# Antibody Fv variants against a bacterial GIY-YIG domain-containing protein

The target is a GIY-YIG domain-containing protein from bacteria.

Target sequence: MKLLLSFSTKAGTFYIGQSNDGRFHPIYNDESLGSYAKHWQATEDLATNATFSVLHSTTGELLDTSRLGIPEDPSEWERIR

Starting Fv, with VH and VL each numbered sequentially: VH: QVQLQESGPGLVKPSETLSLTCTVSGFSSSWPHWHWVRQAPGKGLEWLGVITSSGTTWYNTPFTSRLTISVDTSKNQFSLKLSSVTAADTAVYYCARMGKNAFDHWGQGTLVTVSS VL: EIVLTQSPDFQSVTPKEKVTITCRASQSVGKGLHWYQQKPDQSPKLLIKHASELVSGIPSRFSGSGSGTDFTLTINSLEAEDAATYYCQQSFFLPITFGQGTKLEIK

The two are predicted to dock like this:
Amino acid sequence: MKLLLSFSTKAGTFYIGQSNDGRFHPIYNDESLGSYAKHWQATEDLATNATFSVLHSTTGELLDTSRLGIPEDPSEWERIR
Amino acid sequence: QVQLQESGPGLVKPSETLSLTCTVSGFSSSWPHWHWVRQAPGKGLEWLGVITSSGTTWYNTPFTSRLTISVDTSKNQFSLKLSSVTAADTAVYYCARMGKNAFDHWGQGTLVTVSS
Amino acid sequence: EIVLTQSPDFQSVTPKEKVTITCRASQSVGKGLHWYQQKPDQSPKLLIKHASELVSGIPSRFSGSGSGTDFTLTINSLEAEDAATYYCQQSFFLPITFGQGTKLEIK
Repeated sequence: MKLLLSFSTKAGTFYIGQSNDGRFHPIYNDESLGSYAKHWQATEDLATNATFSVLHSTTGELLDTSRLGIPEDPSEWERIR
Repeated sequence: QVQLQESGPGLVKPSETLSLTCTVSGFSSSWPHWHWVRQAPGKGLEWLGVITSSGTTWYNTPFTSRLTISVDTSKNQFSLKLSSVTAADTAVYYCARMGKNAFDHWGQGTLVTVSS
Repeated sequence: EIVLTQSPDFQSVTPKEKVTITCRASQSVGKGLHWYQQKPDQSPKLLIKHASELVSGIPSRFSGSGSGTDFTLTINSLEAEDAATYYCQQSFFLPITFGQGTKLEIK
């Protein structure tokens, strides 16, 4: 998994990664939250709470990712070199 | 299409360990979290616990000392072990996927009877 | 732990009538409340998510409402096939909990 984008929230950092098959994954706590053909589909689903369920890394709280300020637009994410 | 199927022995003796496997099949390549839920005959649904693909677990409080959930990503399988069983552990056991915080996919369930 | 209390436990109903089932949470779960239908010898089937969002493929006679602690599932014109047990489930906190169930039968 190659990490491409990051975005920090009060619940921790989310990433967009690309797997060897070329698909894009929203990532939290080293877990893929889905597999997408385009990276903007992954950022859109994180921003709208449409991924697989997200468990907070330390509390086990089921997160509503639409409340974390995550941008739909991937250009607002931090690039990982 | 993604499918979940529970498997394991249908009869377990008291004080022994109940062991089940959930096999995932279909076209999905990613599965972040796996849940186990059970239902005693004529009773309601009871959440047992969850495992992430990296092996992190959260167990319901009554089961923390007896329950082990594990994952084998090479086999697309998730397992449940419940030790020291009694008749109260007789139930249909389901594996389930949670999407958007609701259980949108369930296995067909497998009945496990605890009896001498 | 969040306790979900359904009412009624059991109801015998006439076809084409309106049925209302309630679910009360012991503390606020926001909109994190979901409804399932379970027929005998079958797995639960998701009907309503996030209190009021009808799942694709579920008949429009089903609807949900509520927020916080008080939630309602409504079947607006009961059909014979709706005879089942209904459960609410919260996903706001671990452990995940279910209501005790409401069994509907046809008169």

All structures and effects on binding described here are predicted by computation, and none has been measured.

## The VL loops and CDR-H3

Trial 1 changes VL Phe93 to Arg in CDR-L3. The starting design cannot be placed reliably on the target, so Phe93 has no assignable contacts. The substitution is predicted to improve binding, and the variant becomes the template, the design on which further substitutions are made. The complex now has a defined pose, with Arg93 just grazing target Leu62. A flexible, charged side chain may suit the surroundings of target Glu61 better than a phenyl ring, although the faint contact itself explains little.

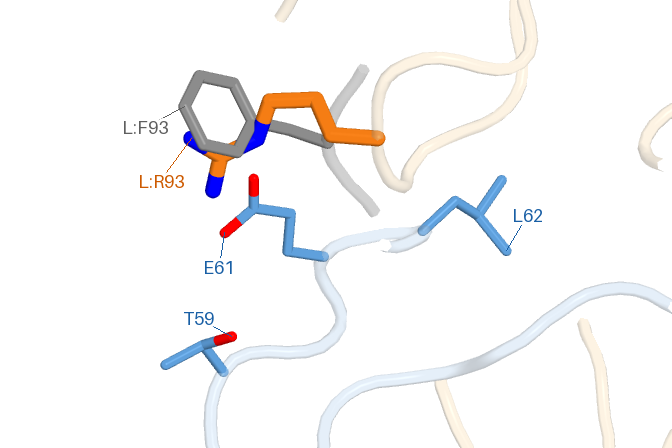
VL Phe93 to Arg near target Thr59, Glu61 and Leu62, with the old side chain in gray, the new one in orange and target residues in blue. Dashes in these pictures mark polar contacts in a single prediction; a bond that most other predictions lack is treated as absent in the text.

Trial 2 changes VL Gly32 to Ser at a CDR-L1 position with no persistent target contact. The substitution is predicted to be tolerated, with about the same standing as the template, and is not kept. Ser32 likewise finds no steady partner. A main-chain hydrogen bond between VH Lys100 and target Thr51 disappears, at no evident net cost.

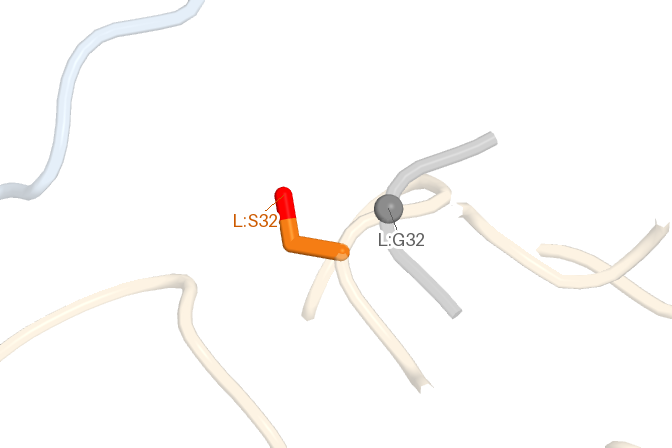
VL Gly32 to Ser, with no target residue near enough to be drawn.

Trial 3 combines VH Lys100 to Arg, VL Ser91 to Ala and VL Arg93 to His. In CDR-H3, Lys100 rests against target Ala50 and shares a main-chain hydrogen bond with target Thr51, while both VL residues lightly touch target Leu62. By the model, this variant is far less likely to bind, and the template stands. No dependable pose remains, and the loss cannot be assigned to any one substitution.

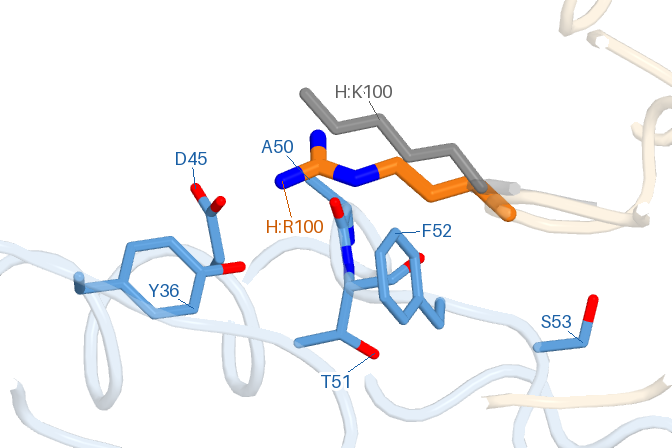
VH Lys100 to Arg, overlaid on the earlier design's pose, with target Tyr36, Asp45, Ala50, Thr51, Phe52 and Ser53.

## CDR-H1 and CDR-H3 around target Phe52

Trial 4 changes VH Ser29 to Glu, VH Pro32 to Arg and VH Met98 to Tyr. Ser29 brushes target His25 and Ser35, and Pro32 lies against target Glu31 and Phe52. Met98 contacts target Ser53 and Leu62, its backbone hydrogen bonding to the serine. The set is predicted to be severely damaging and is dropped. The Fv has no settled position on the target. All three replacements are larger, so crowding is plausible, but their effects are not separated.

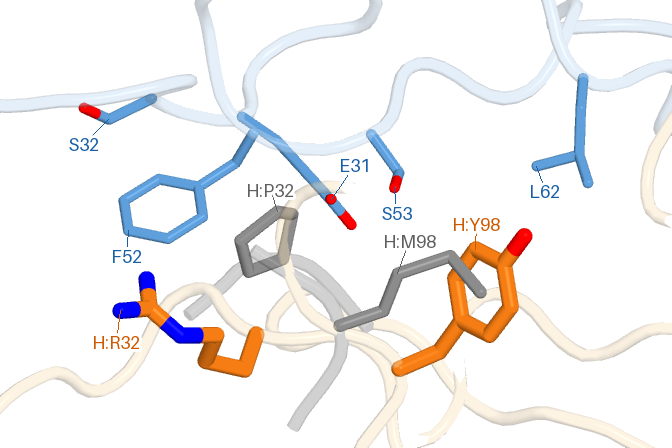
VH Met98 to Tyr and VH Pro32 to Arg, with target Glu31, Ser32, Phe52, Ser53 and Leu62.

Trial 5 changes VH Pro32 to Ala, removing the CDR-H1 ring that meets target Glu31 and Phe52. This is predicted to be advantageous, and Ala32 enters the template. Alanine retains the Phe52 contact while other residues adjust: VH Trp31 gains target Gly34 and Ser35, VH His33 trades target Leu55 for Ser53, and VH Met98 stops packing against target Ser53 and Leu62. Relieving proline's bulk and backbone constraint may let the loop fit the surface better.

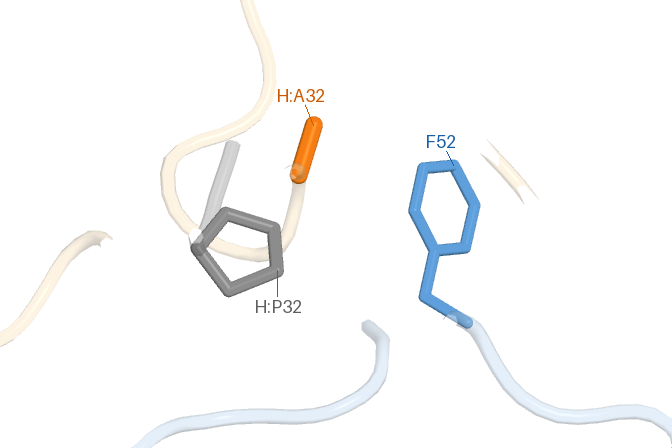
VH Pro32 to Ala beside target Phe52, with the earlier binder overlaid on the variant's pose.

Trial 6 changes VH Lys100 to Tyr. In this template the lysine lies along target Asn49 and Thr51, hydrogen bonding to the former and to the backbone of the latter. Binding is predicted to be greatly impaired, so Lys100 stays. The variant yields no reliable complex, possibly because a rigid ring cannot reproduce the reach and hydrogen bonding of a flexible amine-tipped chain.

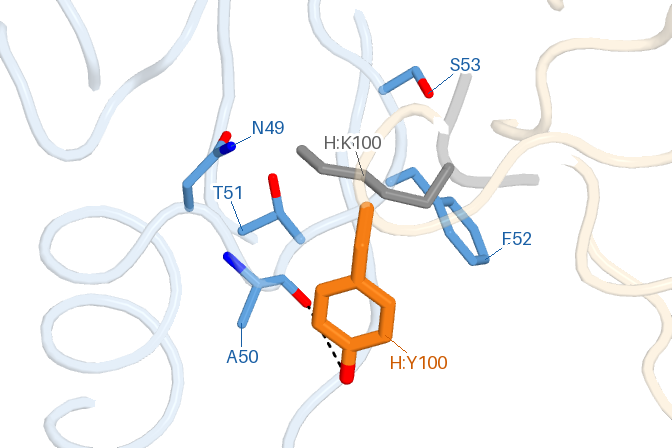
VH Lys100 to Tyr, with target Asn49, Ala50, Thr51, Phe52 and Ser53.

## CDR-L3 and CDR-H2 along target Leu55 to Leu62

Trial 7 changes VL Phe92 to Trp. Phe92 sits against target Glu61 and pairs its backbone with that of target Leu62. The model makes this variant much less likely to bind, and it is set aside. Its placement is uncertain, but the larger indole may be hard to accommodate without disturbing the backbone pairing.

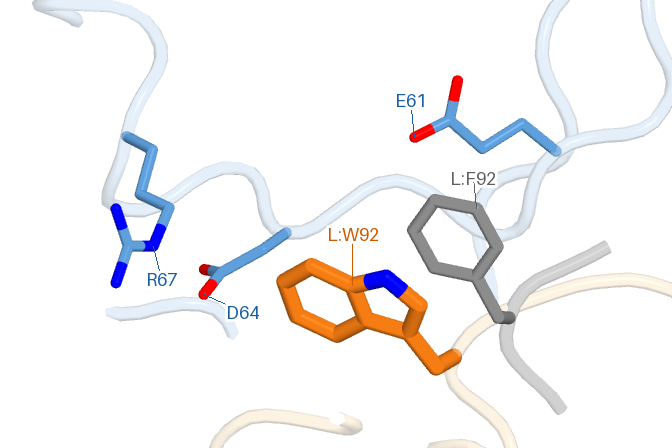
VL Phe92 to Trp, with target Glu61, Asp64 and Arg67.

Trial 8 changes VH Trp58 to Phe in CDR-H2, where the tryptophan covers target Leu55, Thr58 and Gly60. The substitution is predicted to be highly damaging and is not adopted. No convincing pose emerges. A single ring probably spans too little of this target loop, where glycine leaves the backbone accessible to a broad, flat side chain.

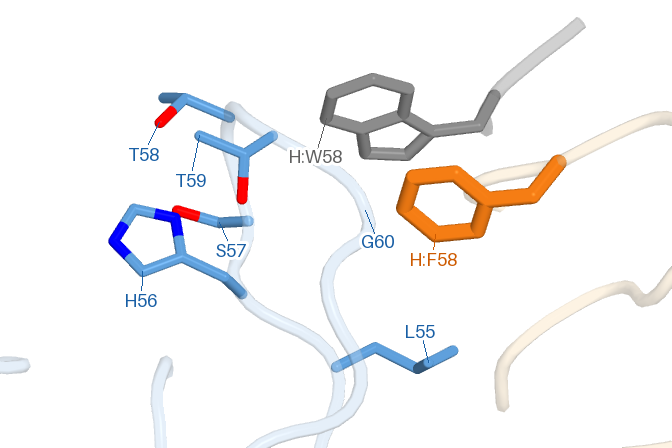
VH Trp58 to Phe, with target residues Leu55 through Gly60.

Trial 9 changes VH Trp58 to Tyr, at the same contact with target Leu55, Thr58 and Gly60. This too is predicted to impair binding severely, and Trp58 remains. The pose is again unresolved, suggesting that an added hydroxyl cannot make up for the size and shape of the indole.

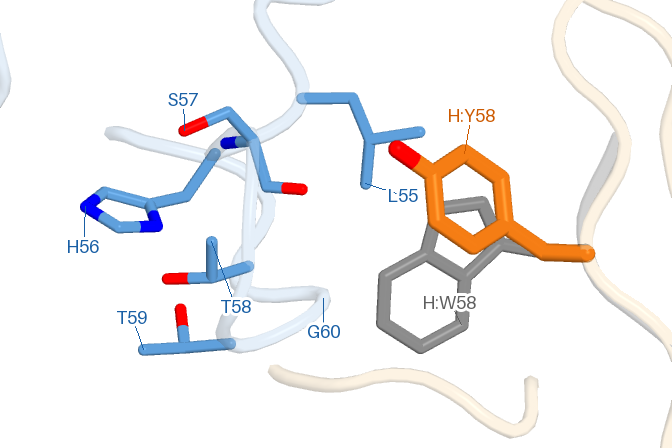
VH Trp58 to Tyr, overlaid on the earlier design's pose, with target residues Leu55 through Gly60.

Trial 10 changes VL Ser91 to Met, replacing a residue in marginal contact with target Leu62. Binding becomes far less likely by the model, and the template is unchanged. The Fv cannot be positioned with confidence. Although a nonpolar partner suits leucine in principle, methionine may be too long for the available space.

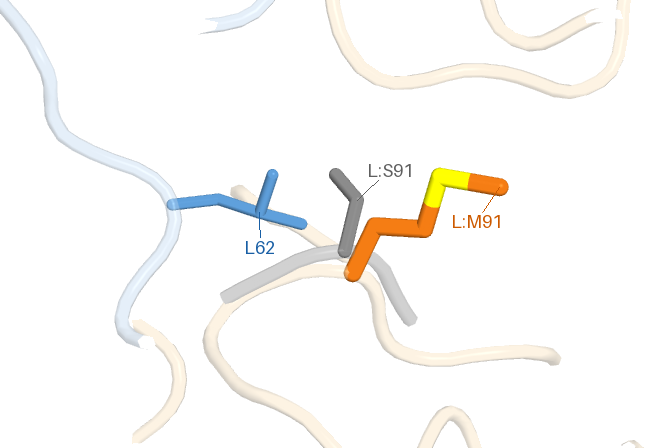
VL Ser91 to Met beside target Leu62.

## CDR-H1 and the other contact loops

Trial 11 changes VH His33 to Lys. The histidine hydrogen bonds to target Glu31 and leans on target Ser53. The substitution is predicted to be strongly damaging, so His33 is retained. The variant has no well-defined binding mode. Lysine could pair with glutamate, so the result suggests that the imidazole's shape and hydrogen-bond geometry matter more here than positive charge.

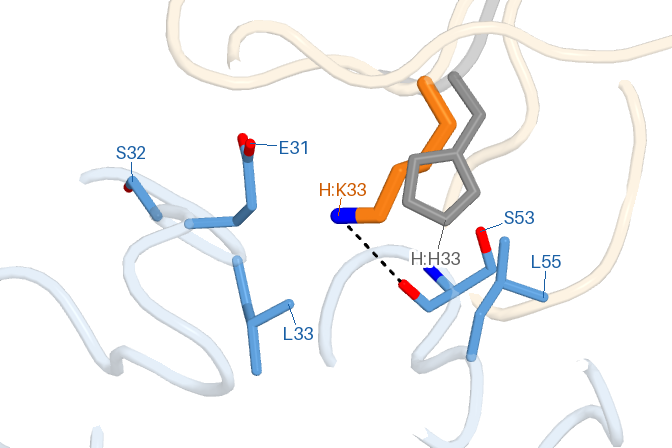
VH His33 to Lys, with target Glu31, Ser32, Leu33, Ser53 and Leu55.

Trial 12 changes VH Trp31 to Tyr. The tryptophan lies across target Ser32, Leu33, Gly34, Ser35 and Phe52. Tyrosine is predicted to improve binding greatly and is carried forward. It keeps these contacts except Leu33 and reaches His25 on a target strand, while VH Ser54 comes against target Glu31. The narrower ring may sit more comfortably on this stretch of mostly small residues, with its hydroxyl suiting the polar surroundings.

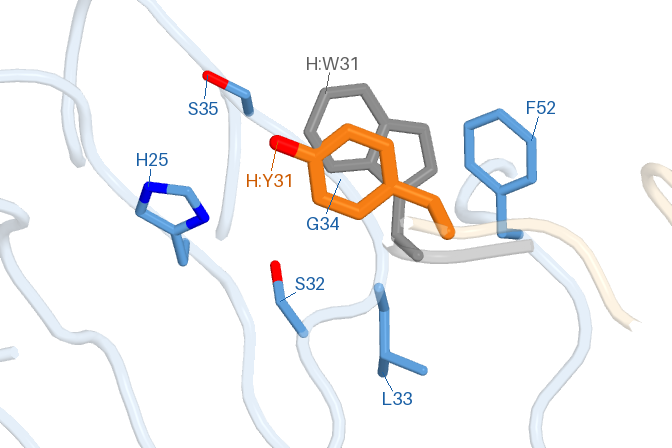
VH Trp31 to Tyr, with target His25, Ser32, Leu33, Gly34, Ser35 and Phe52.

Trial 13 combines VH Phe27 to Leu, VH Gly99 to Ser and VL Leu94 to Trp. Phe27 contacts target Phe52, and the Gly99 backbone hydrogen bonds to target Ser53. Leu94 meets target Leu55 and Gly60, with a main-chain hydrogen bond to the glycine. Together the substitutions are predicted to impair binding sharply, and none is kept. No trustworthy pose results. Extra bulk at VH 99 or VL 94 could obstruct close backbone approach, but no single cause is isolated.

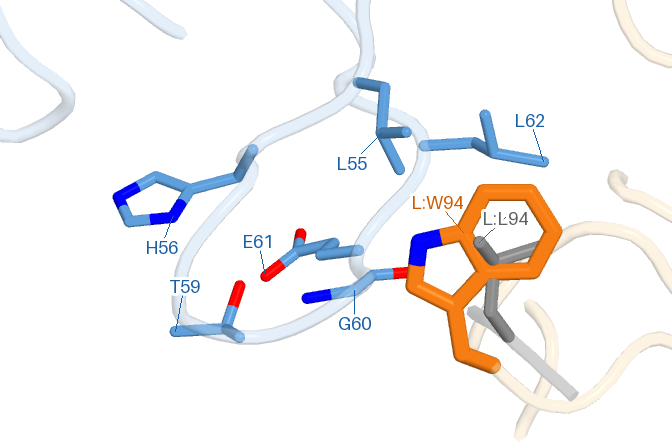
VL Leu94 to Trp, overlaid on the earlier design's pose, with target Leu55, His56, Thr59, Gly60, Glu61 and Leu62.

Trial 14 changes VH Ala32 to Met, where alanine touches target Phe52. The variant is much less likely to bind, by the model, and Ala32 stays. A defined pose persists, with Met32 still against Phe52. However, VH Tyr31 loses target Ser35, VH Ser53 no longer packs against target Glu31, and VH Lys100 gives up its hydrogen bond to target Asn49 while gaining contact with target Ala50. The longer side chain may push the neighboring loops out of position.

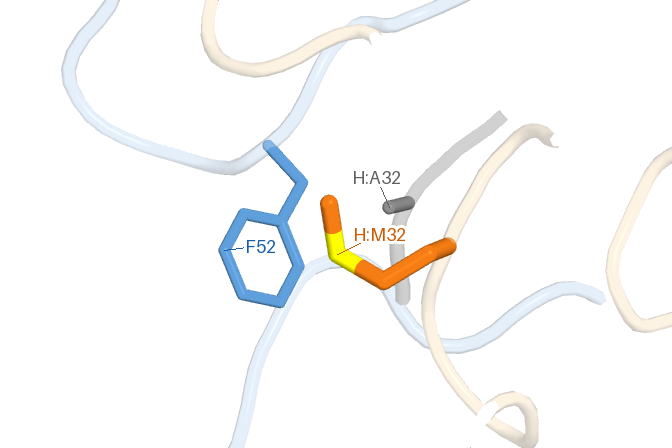
VH Ala32 to Met beside target Phe52.

Trial 15 combines VH Ala102 to Tyr, VL Gly30 to Asp and VL Ser91 to Val. Ala102 and Gly30 have no consistent target contact, and Ser91 only skims target Leu62. The combination is predicted to be highly advantageous and becomes the template. Asp30 forms a salt bridge with target Arg67, Val91 packs against Leu62, and Tyr102 has no lasting partner on the target. Elsewhere, VH Ser29 gains target Phe52 and VH Lys100 gains packing against target Thr51, while VH Tyr31, Ala32 and Ser53 lose packing against target His25, Phe52 and Glu31, respectively. The charge pair and the compact nonpolar contact are plausible contributors, but neither is tested alone.

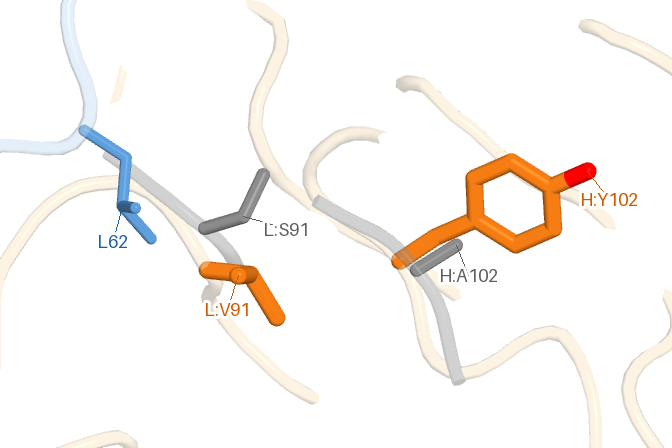
VL Ser91 to Val and VH Ala102 to Tyr, with target Leu62.

## The assembled interface

The trial 15 variant is the best of the series and, by the model, far more likely to bind than the starting design. It carries the substituted residues VH Tyr31, Ala32 and Tyr102 and VL Asp30, Val91 and Arg93, and its interface is predicted with confidence.

Final Fv: VH: QVQLQESGPGLVKPSETLSLTCTVSGFSSSYAHWHWVRQAPGKGLEWLGVITSSGTTWYNTPFTSRLTISVDTSKNQFSLKLSSVTAADTAVYYCARMGKNYFDHWGQGTLVTVSS VL: EIVLTQSPDFQSVTPKEKVTITCRASQSVDKGLHWYQQKPDQSPKLLIKHASELVSGIPSRFSGSGSGTDFTLTINSLEAEDAATYYCQQVFRLPITFGQGTKLEIK

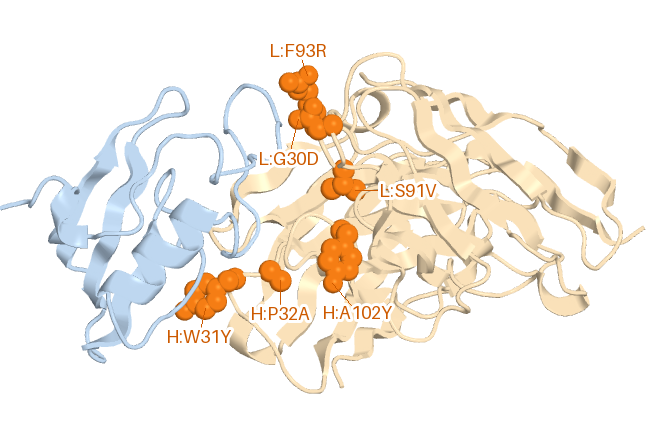
The whole final complex, with the target in pale blue, the Fv in pale orange and side chains that differ from the start as orange spheres.

## What the target asks of a binder

Around target Glu31 to Ser35 and Phe52, the predictions favor tyrosine over tryptophan at VH 31, and alanine over proline or methionine at VH 32. VH His33 and Ser53 supply hydrogen bonds to target Glu31. Along target Asn49 to Ser53, the favored design hydrogen bonds through VH Gly99, Lys100 and Asn101, making much use of the main chain.

Along target Leu55 to Leu62, the predictions favor a broad indole at VH 58 and backbone pairing by VL Phe92 and Leu94. Complementary charges lie alongside, with VL Arg93 bridging to target Glu61 in the final complex and VL Asp30 to target Arg67. A short, branched valine at VL 91 meets target Leu62, although it and VL Asp30 are supported only as part of a combination.

The predictions argue against long side chains at VH 32 and VL 91, smaller rings at VH 58, tryptophan at VL 92, lysine at VH 33 and tyrosine at VH 100. On this surface, made mostly of loops, they favor side chains sized to let the two backbones approach closely.